# Designing an antibody against a Leptonema polymerase beta domain

The target is the DNA polymerase beta domain region of a protein from Leptonema illini. The site spans helical segments, neighbouring strands and the end of the chain. The binder is an antibody Fv with a heavy chain (HC) and a light chain (LC), each numbered sequentially from its first residue.

Target sequence: MGLELTAELANICAKWQISQLSVFGSFARGQARADSDIDLLVVFAPSAQIGLLDHVRMQRDFESYFGRPVDIITQSALDRMSNSARKEDIVKHLKIIYAA

Starting design: VH: QVQLVQSGAEMKKPGASVKVSCKASGYTSSLYFIHWVRQAPGQGLEWMGWIIISIGATNYAQKFQDWVTMTRDTSINTAYMELRLRSDDTAVYYCARNSPERSFFIPADWGQGTLVTVSS VL: DIQMTQSPSFLSASVGDRVTITCRASQGISKILAWYQQKPGKAPKLLIYAADKLERGVPSRFGGSGSGTEFTLTISSLQPEDFATYYCQQGITADPTFGPGTKVEIK

Here is the predicted structure of the unmutated complex.
Amino acid sequence: MGLELTAELANICAKWQISQLSVFGSFARGQARADSDIDLLVVFAPSAQIGLLDHVRMQRDFESYFGRPVDIITQSALDRMSNSARKEDIVKHLKIIYAA
Amino acid sequence: QVQLVQSGAEMKKPGASVKVSCKASGYTSSLYFIHWVRQAPGQGLEWMGWIIISIGATNYAQKFQDWVTMTRDTSINTAYMELRLRSDDTAVYYCARNSPERSFFIPADWGQGTLVTVSS
Amino acid sequence: DIQMTQSPSFLSASVGDRVTITCRASQGISKILAWYQQKPGKAPKLLIYAADKLERGVPSRFGGSGSGTEFTLTISSLQPEDFATYYCQQGITADPTFGPGTKVEIK
Repeated sequence: MGLELTAELANICAKWQISQLSVFGSFARGQARADSDIDLLVVFAPSAQIGLLDHVRMQRDFESYFGRPVDIITQSALDRMSNSARKEDIVKHLKIIYAA
Repeated sequence: QVQLVQSGAEMKKPGASVKVSCKASGYTSSLYFIHWVRQAPGQGLEWMGWIIISIGATNYAQKFQDWVTMTRDTSINTAYMELRLRSDDTAVYYCARNSPERSFFIPADWGQGTLVTVSS
Repeated sequence: DIQMTQSPSFLSASVGDRVTITCRASQGISKILAWYQQKPGKAPKLLIYAADKLERGVPSRFGGSGSGTEFTLTISSLQPEDFATYYCQQGITADPTFGPGTKVEIK
């Protein structure tokens, strides 16, 4: 799986005003199967204004780029996550692929 | 503006423990990491671990896994690092906080440091 | 763990010189690299994050470059206040590591 930063991936991040993009889950652990979804954590720039329709469009852009389904969690969603064990697991296994 | 203020210098003997505090001033968010980094006299920077203030989750460098405990008190926005001391643990101990919109694992704002001297 | 190395360990330079410091990672870290400046008796100060982005308030004579495993910090015209030790640090995973440092002294 190509998780290195490319110009195309950087352009998607810039389009959506993303300041940091990370992978977690099976891909970050090197345990991804051929049918595994890509779990992404997105941090937006402070000035970004991202609505519900934007989330769907952003997900489609990443799915087109990676050629497989993605699950996107934002930093704000991670902050609000009540399951502390899951939050800890995500954070401990992050691999950061883009920083603006 | 964000300031991290650490507790004062400590003089200890081998076998004792030290507990260094780090209070953030200004604002806080739920996903700030407090990193602890030490520096022995004349030596480089050595990452010890981090704690997420909001949930108390920790991650320690392997070298310190059995020796360090990091905790926090969210009511006063203060992180703590407790270390069981050996004779070679004389160092300045820093706390530092990330800037989440830039990177989780790059400390940005640093405390002033706490000198811990271990002498027999 | 990702090992970080720096070269040179020490350099002597004059005010006005162009200074270049190299940092290498034992495996790819994309652009997730920071540079810190530390003066004696002071805490480290973040200069550069994401390999080439200047932290707020850092003079424009500082610049960073690199991706993958090799990175450089450049000071285009060394000033008296730039004599310090410089550290690189990778933050690509939850286990960050620092380089050993490069001491820059006045000639």

Every structure here is predicted, and each binding outcome is computed from those models rather than measured. Each round alters the running best, which begins as the starting design.

## The loops around the site

Round 1. What does HC F105V with LC K53W/I92M do, spanning CDR-H3, L2 and L3?

Result: Predicted binding is much weaker. HC Phe105 originally rests on target Val91, Leu94 and Ile96, and LC Lys53 on target Ala100. LC Ile92 lies against target Lys95 and pairs its backbone with Ile96. Valine may leave the hydrophobic patch underfilled, but the variant has no reliable pose and no replacement can be singled out.

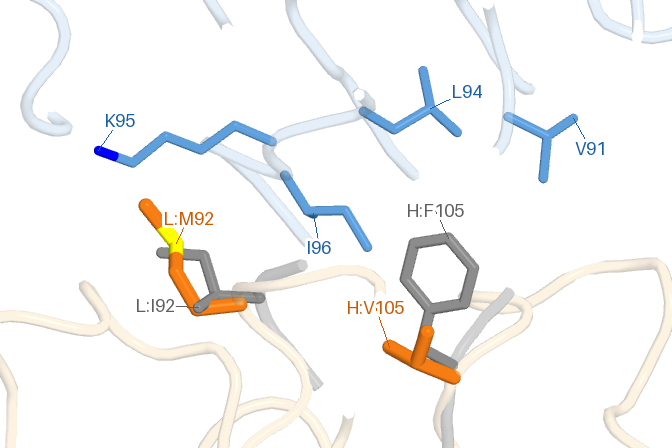
LC I92M and HC F105V are overlaid on the earlier pose near target Val91, Leu94, Lys95 and Ile96, with old side chains gray, new ones orange and target residues blue. In every panel, a dashed line is a polar contact in that particular model; the text goes by what most predictions agree on, which may be fewer bonds.

Round 2. How does HC I52Y/A57K/S103H, in CDR-H2 and H3, fare?

Result: It underperforms badly in silico. Beforehand, HC Ile52 meets target Val91, HC Ala57 meets Glu88, and HC Ser103 grazes Gln20 and Ile96. All three grow, so crowding is plausible, though the model cannot place this variant with confidence.

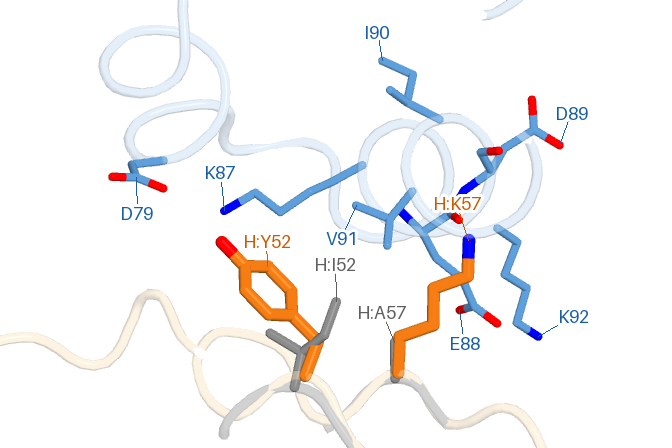
HC I52Y/A57K is overlaid on the earlier pose near target Lys87, Glu88, Val91 and Lys92.

Round 3. What happens with HC P100E/S103T/F104V, all in CDR-H3?

Result: The set is predicted to diminish binding sharply, leaving the pose uncertain. HC Pro100 and Ser103 only brush the target, but HC Phe104 contacts target Leu41 and Leu94 and makes a backbone hydrogen bond to Gln20. Losing that ring, or the proline's stiffness, could be responsible.

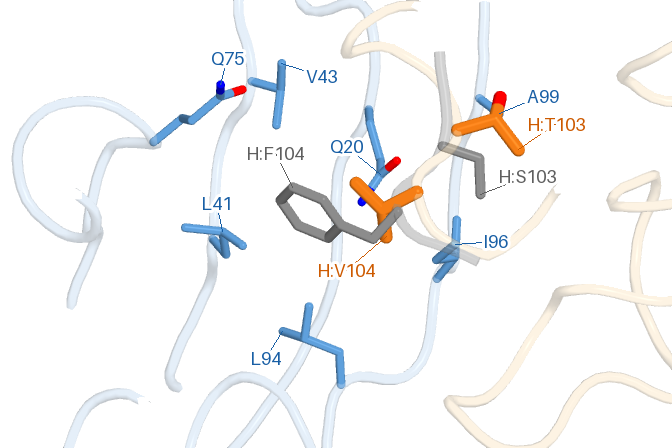
HC S103T/F104V is shown with target Gln20, Leu41, Val43, Leu94 and Ile96.

Round 4. And HC N59Y with LC K53Y/A94T, in CDR-H2, L2 and L3?

Result: Predicted binding is far weaker. LC Ala94 starts against target Lys92, which HC Asn59 also skims, while LC Lys53 meets Ala100. Larger side chains may crowd target Lys92, but no dependable pose emerges to check this.

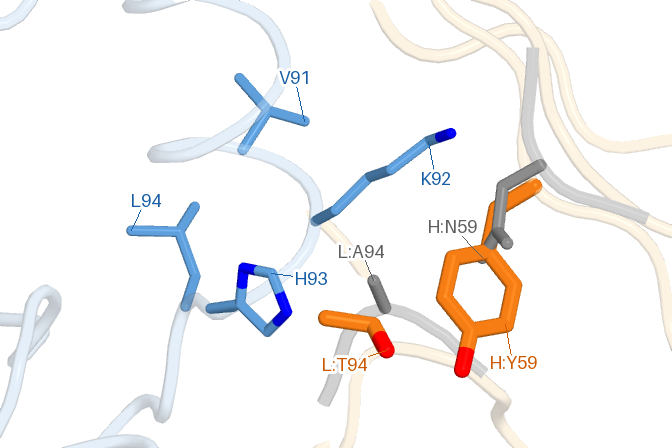
LC A94T and HC N59Y are shown with target Val91, Lys92, His93 and Leu94.

Round 5. What follows from HC F33T/A57V with LC I32A, in CDR-H1, H2 and L1?

Result: The variant greatly underperforms in silico, with no trustworthy pose. HC Phe33 originally covers target Val91, HC Ala57 touches Glu88, and LC Ile32 lies on Ile96 and Ala99. Shrinking Phe33 and Ile32 probably removes useful nonpolar surface. The starting design remains the running best.

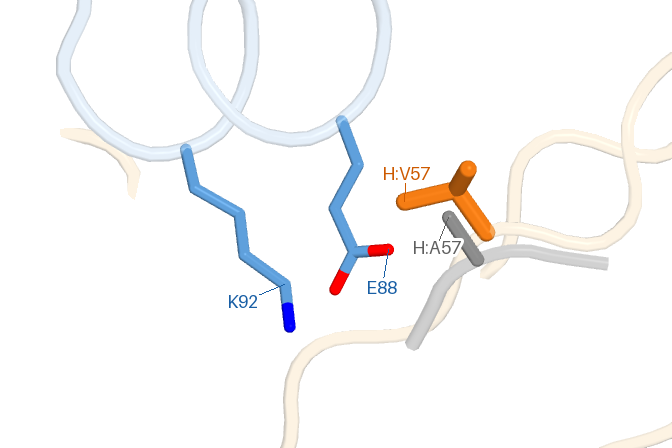
HC A57V is shown beside target Glu88 and Lys92.

## CDR-H2 and the edges of the site

Round 6. What is the effect of HC T58S in CDR-H2 with LC S30N in CDR-L1?

Result: The pair is predicted to boost binding greatly and becomes the running best. HC Ser58 keeps threonine's backbone hydrogen bond to target Lys92. Where LC Ser30 bonded only to the backbone of target Ile97, asparagine bonds to the backbones of Leu5, Ile96 and Ile97. Its longer amide, both donor and acceptor, suits exposed backbone and is the likelier contributor. However, the replacements come together, and HC Ser29 and Ser30 also gain hydrogen bonds to target Asp79.

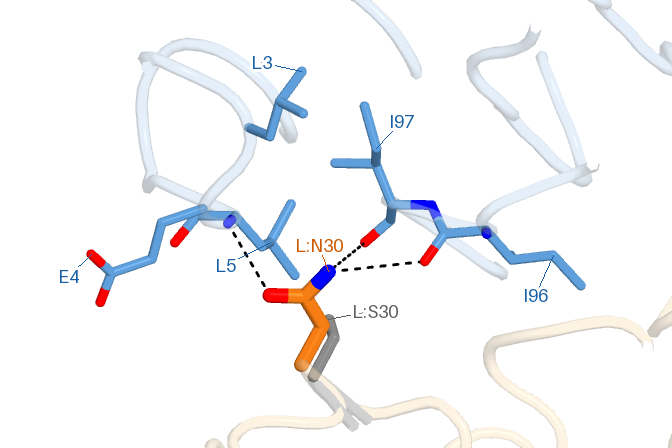
LC S30N is shown with target Leu5, Ile96 and Ile97.

Round 7. What does HC A57V do alone?

Result: Predicted binding is about the same, and the running best stays. Valine touches target Glu88 just as alanine does, while HC Ser29 and Ser30 lose their bonds to Asp79. This suggests that the other replacements drive the outcome of round 5.

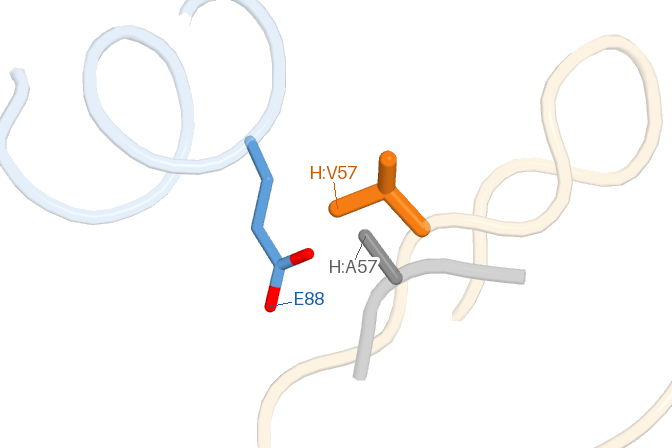
HC A57V is shown beside target Glu88.

Round 8. How about HC A57R/E101L/S103N, in CDR-H2 and H3?

Result: It underperforms by a wide margin in silico. HC Arg57 forms a salt bridge with target Glu88, and HC Asn103 gains a backbone hydrogen bond to Gln20. Leucine at HC 101 meets target Val43, giving up glutamate's contact with Pro46 and backbone bond to Ser19. Some CDR-H1 bonds to target Asp79 also disappear. With such mixed changes, the cause is unclear.

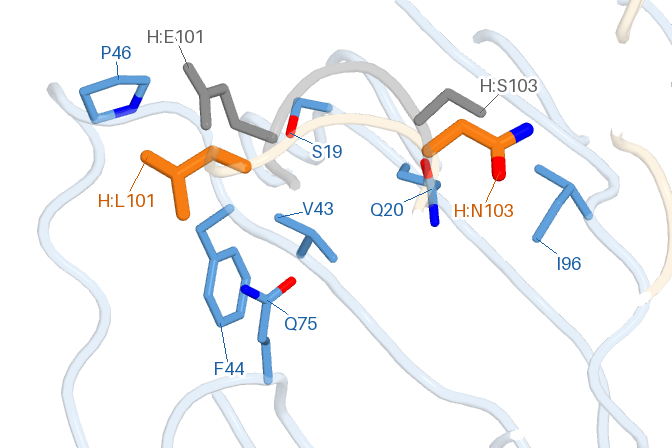
HC E101L/S103N is shown with target Ser19, Gln20, Val43, Pro46 and Ile96.

Round 9. What does HC A57R do by itself?

Result: Predicted binding is much weaker. Arginine keeps alanine's contact with target Glu88 and adds the salt bridge, while LC Ala50 loses Ala99. These contacts do not explain so large a drop. Since valine is tolerated and every lysine or arginine variant falls behind, a long, positive side chain may simply fit poorly here.

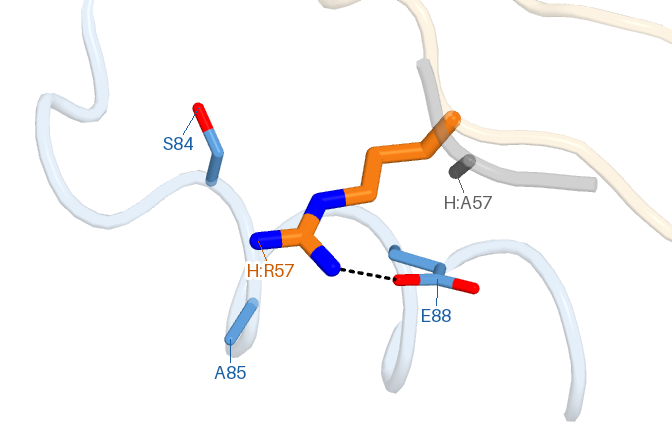
HC A57R is shown with target Ser84, Ala85 and Glu88.

## The heavy chain and the helical face

Round 10. What comes of HC I55W/F104W with LC G91I, in CDR-H2, H3 and L3?

Result: The variant outperforms in silico and becomes the running best. HC Ile55 reached only target Lys87, whereas tryptophan also covers Leu78, Asp79 and Val91 and hydrogen-bonds to Asp79. HC Trp104 keeps phenylalanine's contacts, extends to target Leu78 and Val91, and hydrogen-bonds to Gln75. LC Ile91, like glycine, hardly reaches target Ile96. A broad ring with an NH donor plausibly suits nonpolar patches with polar rims, though neither tryptophan is tested alone.

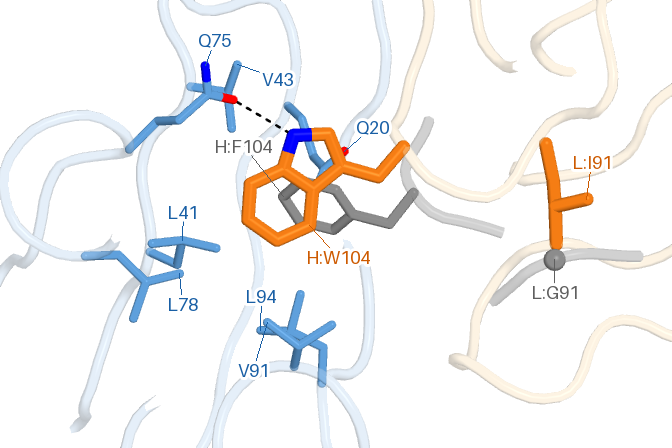
HC F104W and LC G91I are shown with target Gln20, Leu41, Val43, Gln75, Leu78, Val91 and Leu94.

Round 11. How does HC S103P in CDR-H3 compare?

Result: Proline is predicted to boost binding and joins the running best. Serine rested on target Gln20, while proline only skims Gln20, Ile96 and Ala99, and LC Asn30 and Ile32 lose some contacts. The contacts offer no explanation, but proline may steady the loop bearing HC Trp104 and Phe105.

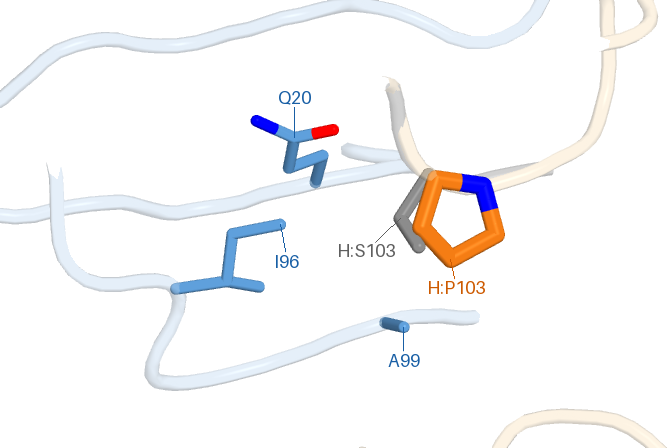
HC S103P is shown with target Gln20, Ile96 and Ala99.

Round 12. What does HC F33Y do in CDR-H1?

Result: Predicted binding is far weaker. Phenylalanine sits on target Val91, but tyrosine scarcely reaches it, and HC Phe105 loses that contact too. The added hydroxyl may disturb a snug nonpolar cluster, which the smaller, polar threonine of round 5 might also suit poorly.

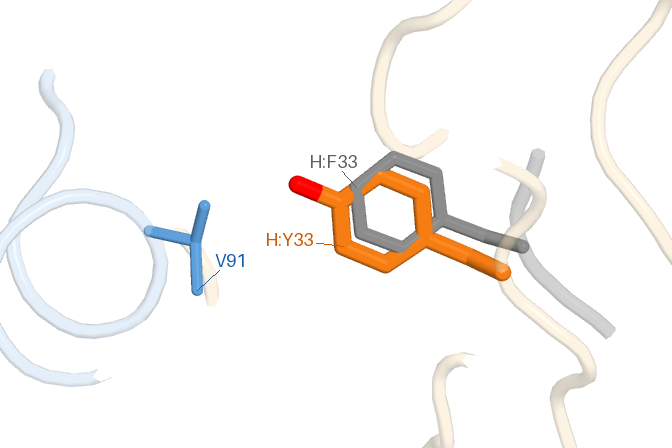
HC F33Y is shown beside target Val91.

## The light chain and the terminal strand

Round 13. What happens with HC S54M in CDR-H2 and LC I32D in CDR-L1?

Result: The pair is predicted to diminish binding severely, and its pose is unreliable. HC Ser54 previously just brushes target Asp79, while LC Ile32 lies on Ile96 and Tyr98. A charge against that hydrophobic surface is a likely cost, although methionine may contribute.

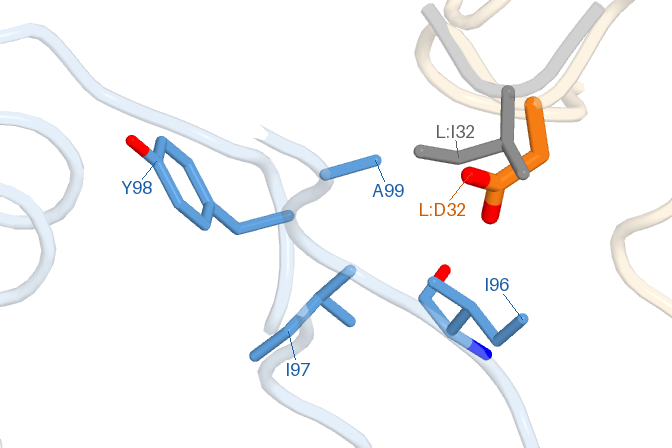
LC I32D is overlaid on the earlier pose beside target Ile96, Ile97, Tyr98 and Ala99.

Round 14. And LC Y49W, in the framework?

Result: It performs about equally in silico and is not kept. Tryptophan settles against target Ala100, which tyrosine only grazed, while HC Trp55 loses its packing against Asp79. Extra coverage of the target's last residue seems to offer little.

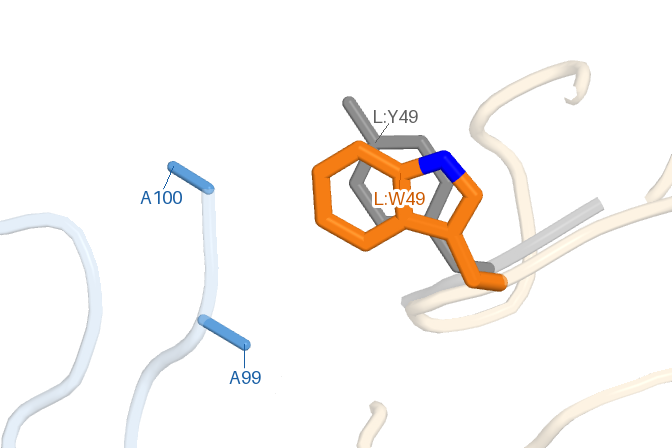
LC Y49W is shown with target Ala99 and Ala100.

Round 15. What about HC E101F in CDR-H3 with LC I32L in CDR-L1?

Result: Predicted binding is essentially unchanged, so the running best stands. Phenylalanine meets target Pro46 as glutamate does, and leucine holds Ile96 but loses Tyr98. Alongside the alanine and aspartate variants, this suggests that LC 32 prefers a sizeable aliphatic side chain.

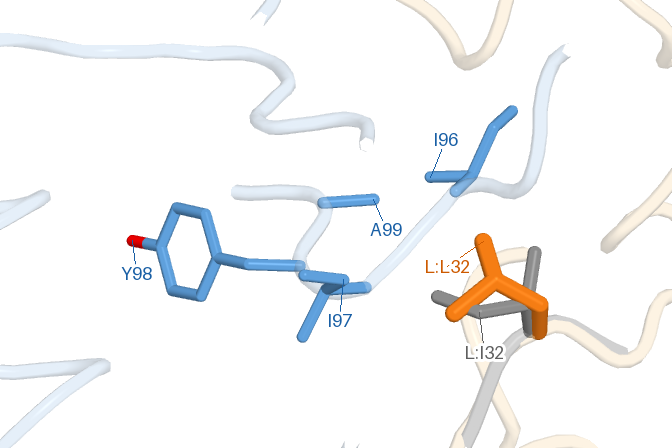
LC I32L is shown with target Ile96, Ile97, Tyr98 and Ala99.

## What this target wants

The best design comes from round 11 and carries HC I55W/T58S/S103P/F104W and LC S30N/G91I. It has a confidently modelled interface and far stronger predicted binding than the start.

Final design: VH: QVQLVQSGAEMKKPGASVKVSCKASGYTSSLYFIHWVRQAPGQGLEWMGWIIISWGASNYAQKFQDWVTMTRDTSINTAYMELRLRSDDTAVYYCARNSPERPWFIPADWGQGTLVTVSS VL: DIQMTQSPSFLSASVGDRVTITCRASQGINKILAWYQQKPGKAPKLLIYAADKLERGVPSRFGGSGSGTEFTLTISSLQPEDFATYYCQQIITADPTFGPGTKVEIK

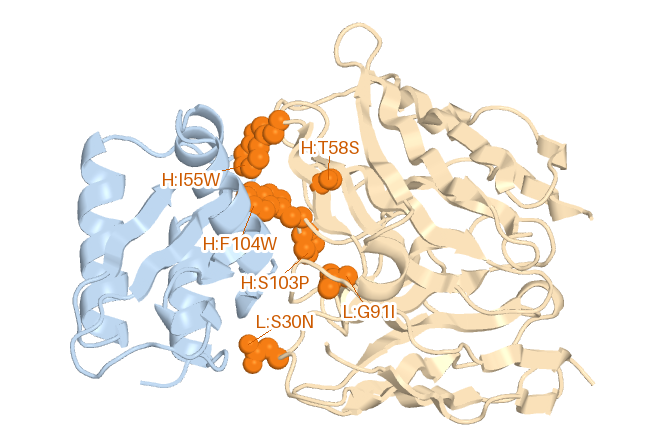
The whole final complex shows the target in pale blue, the binder in pale orange and the changed side chains as orange spheres.

The predictions favor nonpolar cover for target Val91, Leu94 and Ile96, supplied by HC Phe33, Trp50 and Phe105 and LC Ile32 and Ile92. They favor tryptophans at HC 55 and 104, which cover target Leu78 and hydrogen-bond to Asp79 and Gln75 respectively, along with proline at HC 103. Backbone hydrogen bonds persist from HC 58 to target Lys92, HC 104 to Gln20 and LC 92 to Ile96. LC Asn30 belongs to a favored pair, although its contacts fade in the final model.

The predictions favor a small side chain at HC 57 and argue against arginine there, despite its salt bridge, and against tyrosine at HC 33. Less certainly, because these changes come only in combinations, they discourage shrinking HC 33, 104 or 105, placing aromatics at LC 53, and making LC 32 small or charged.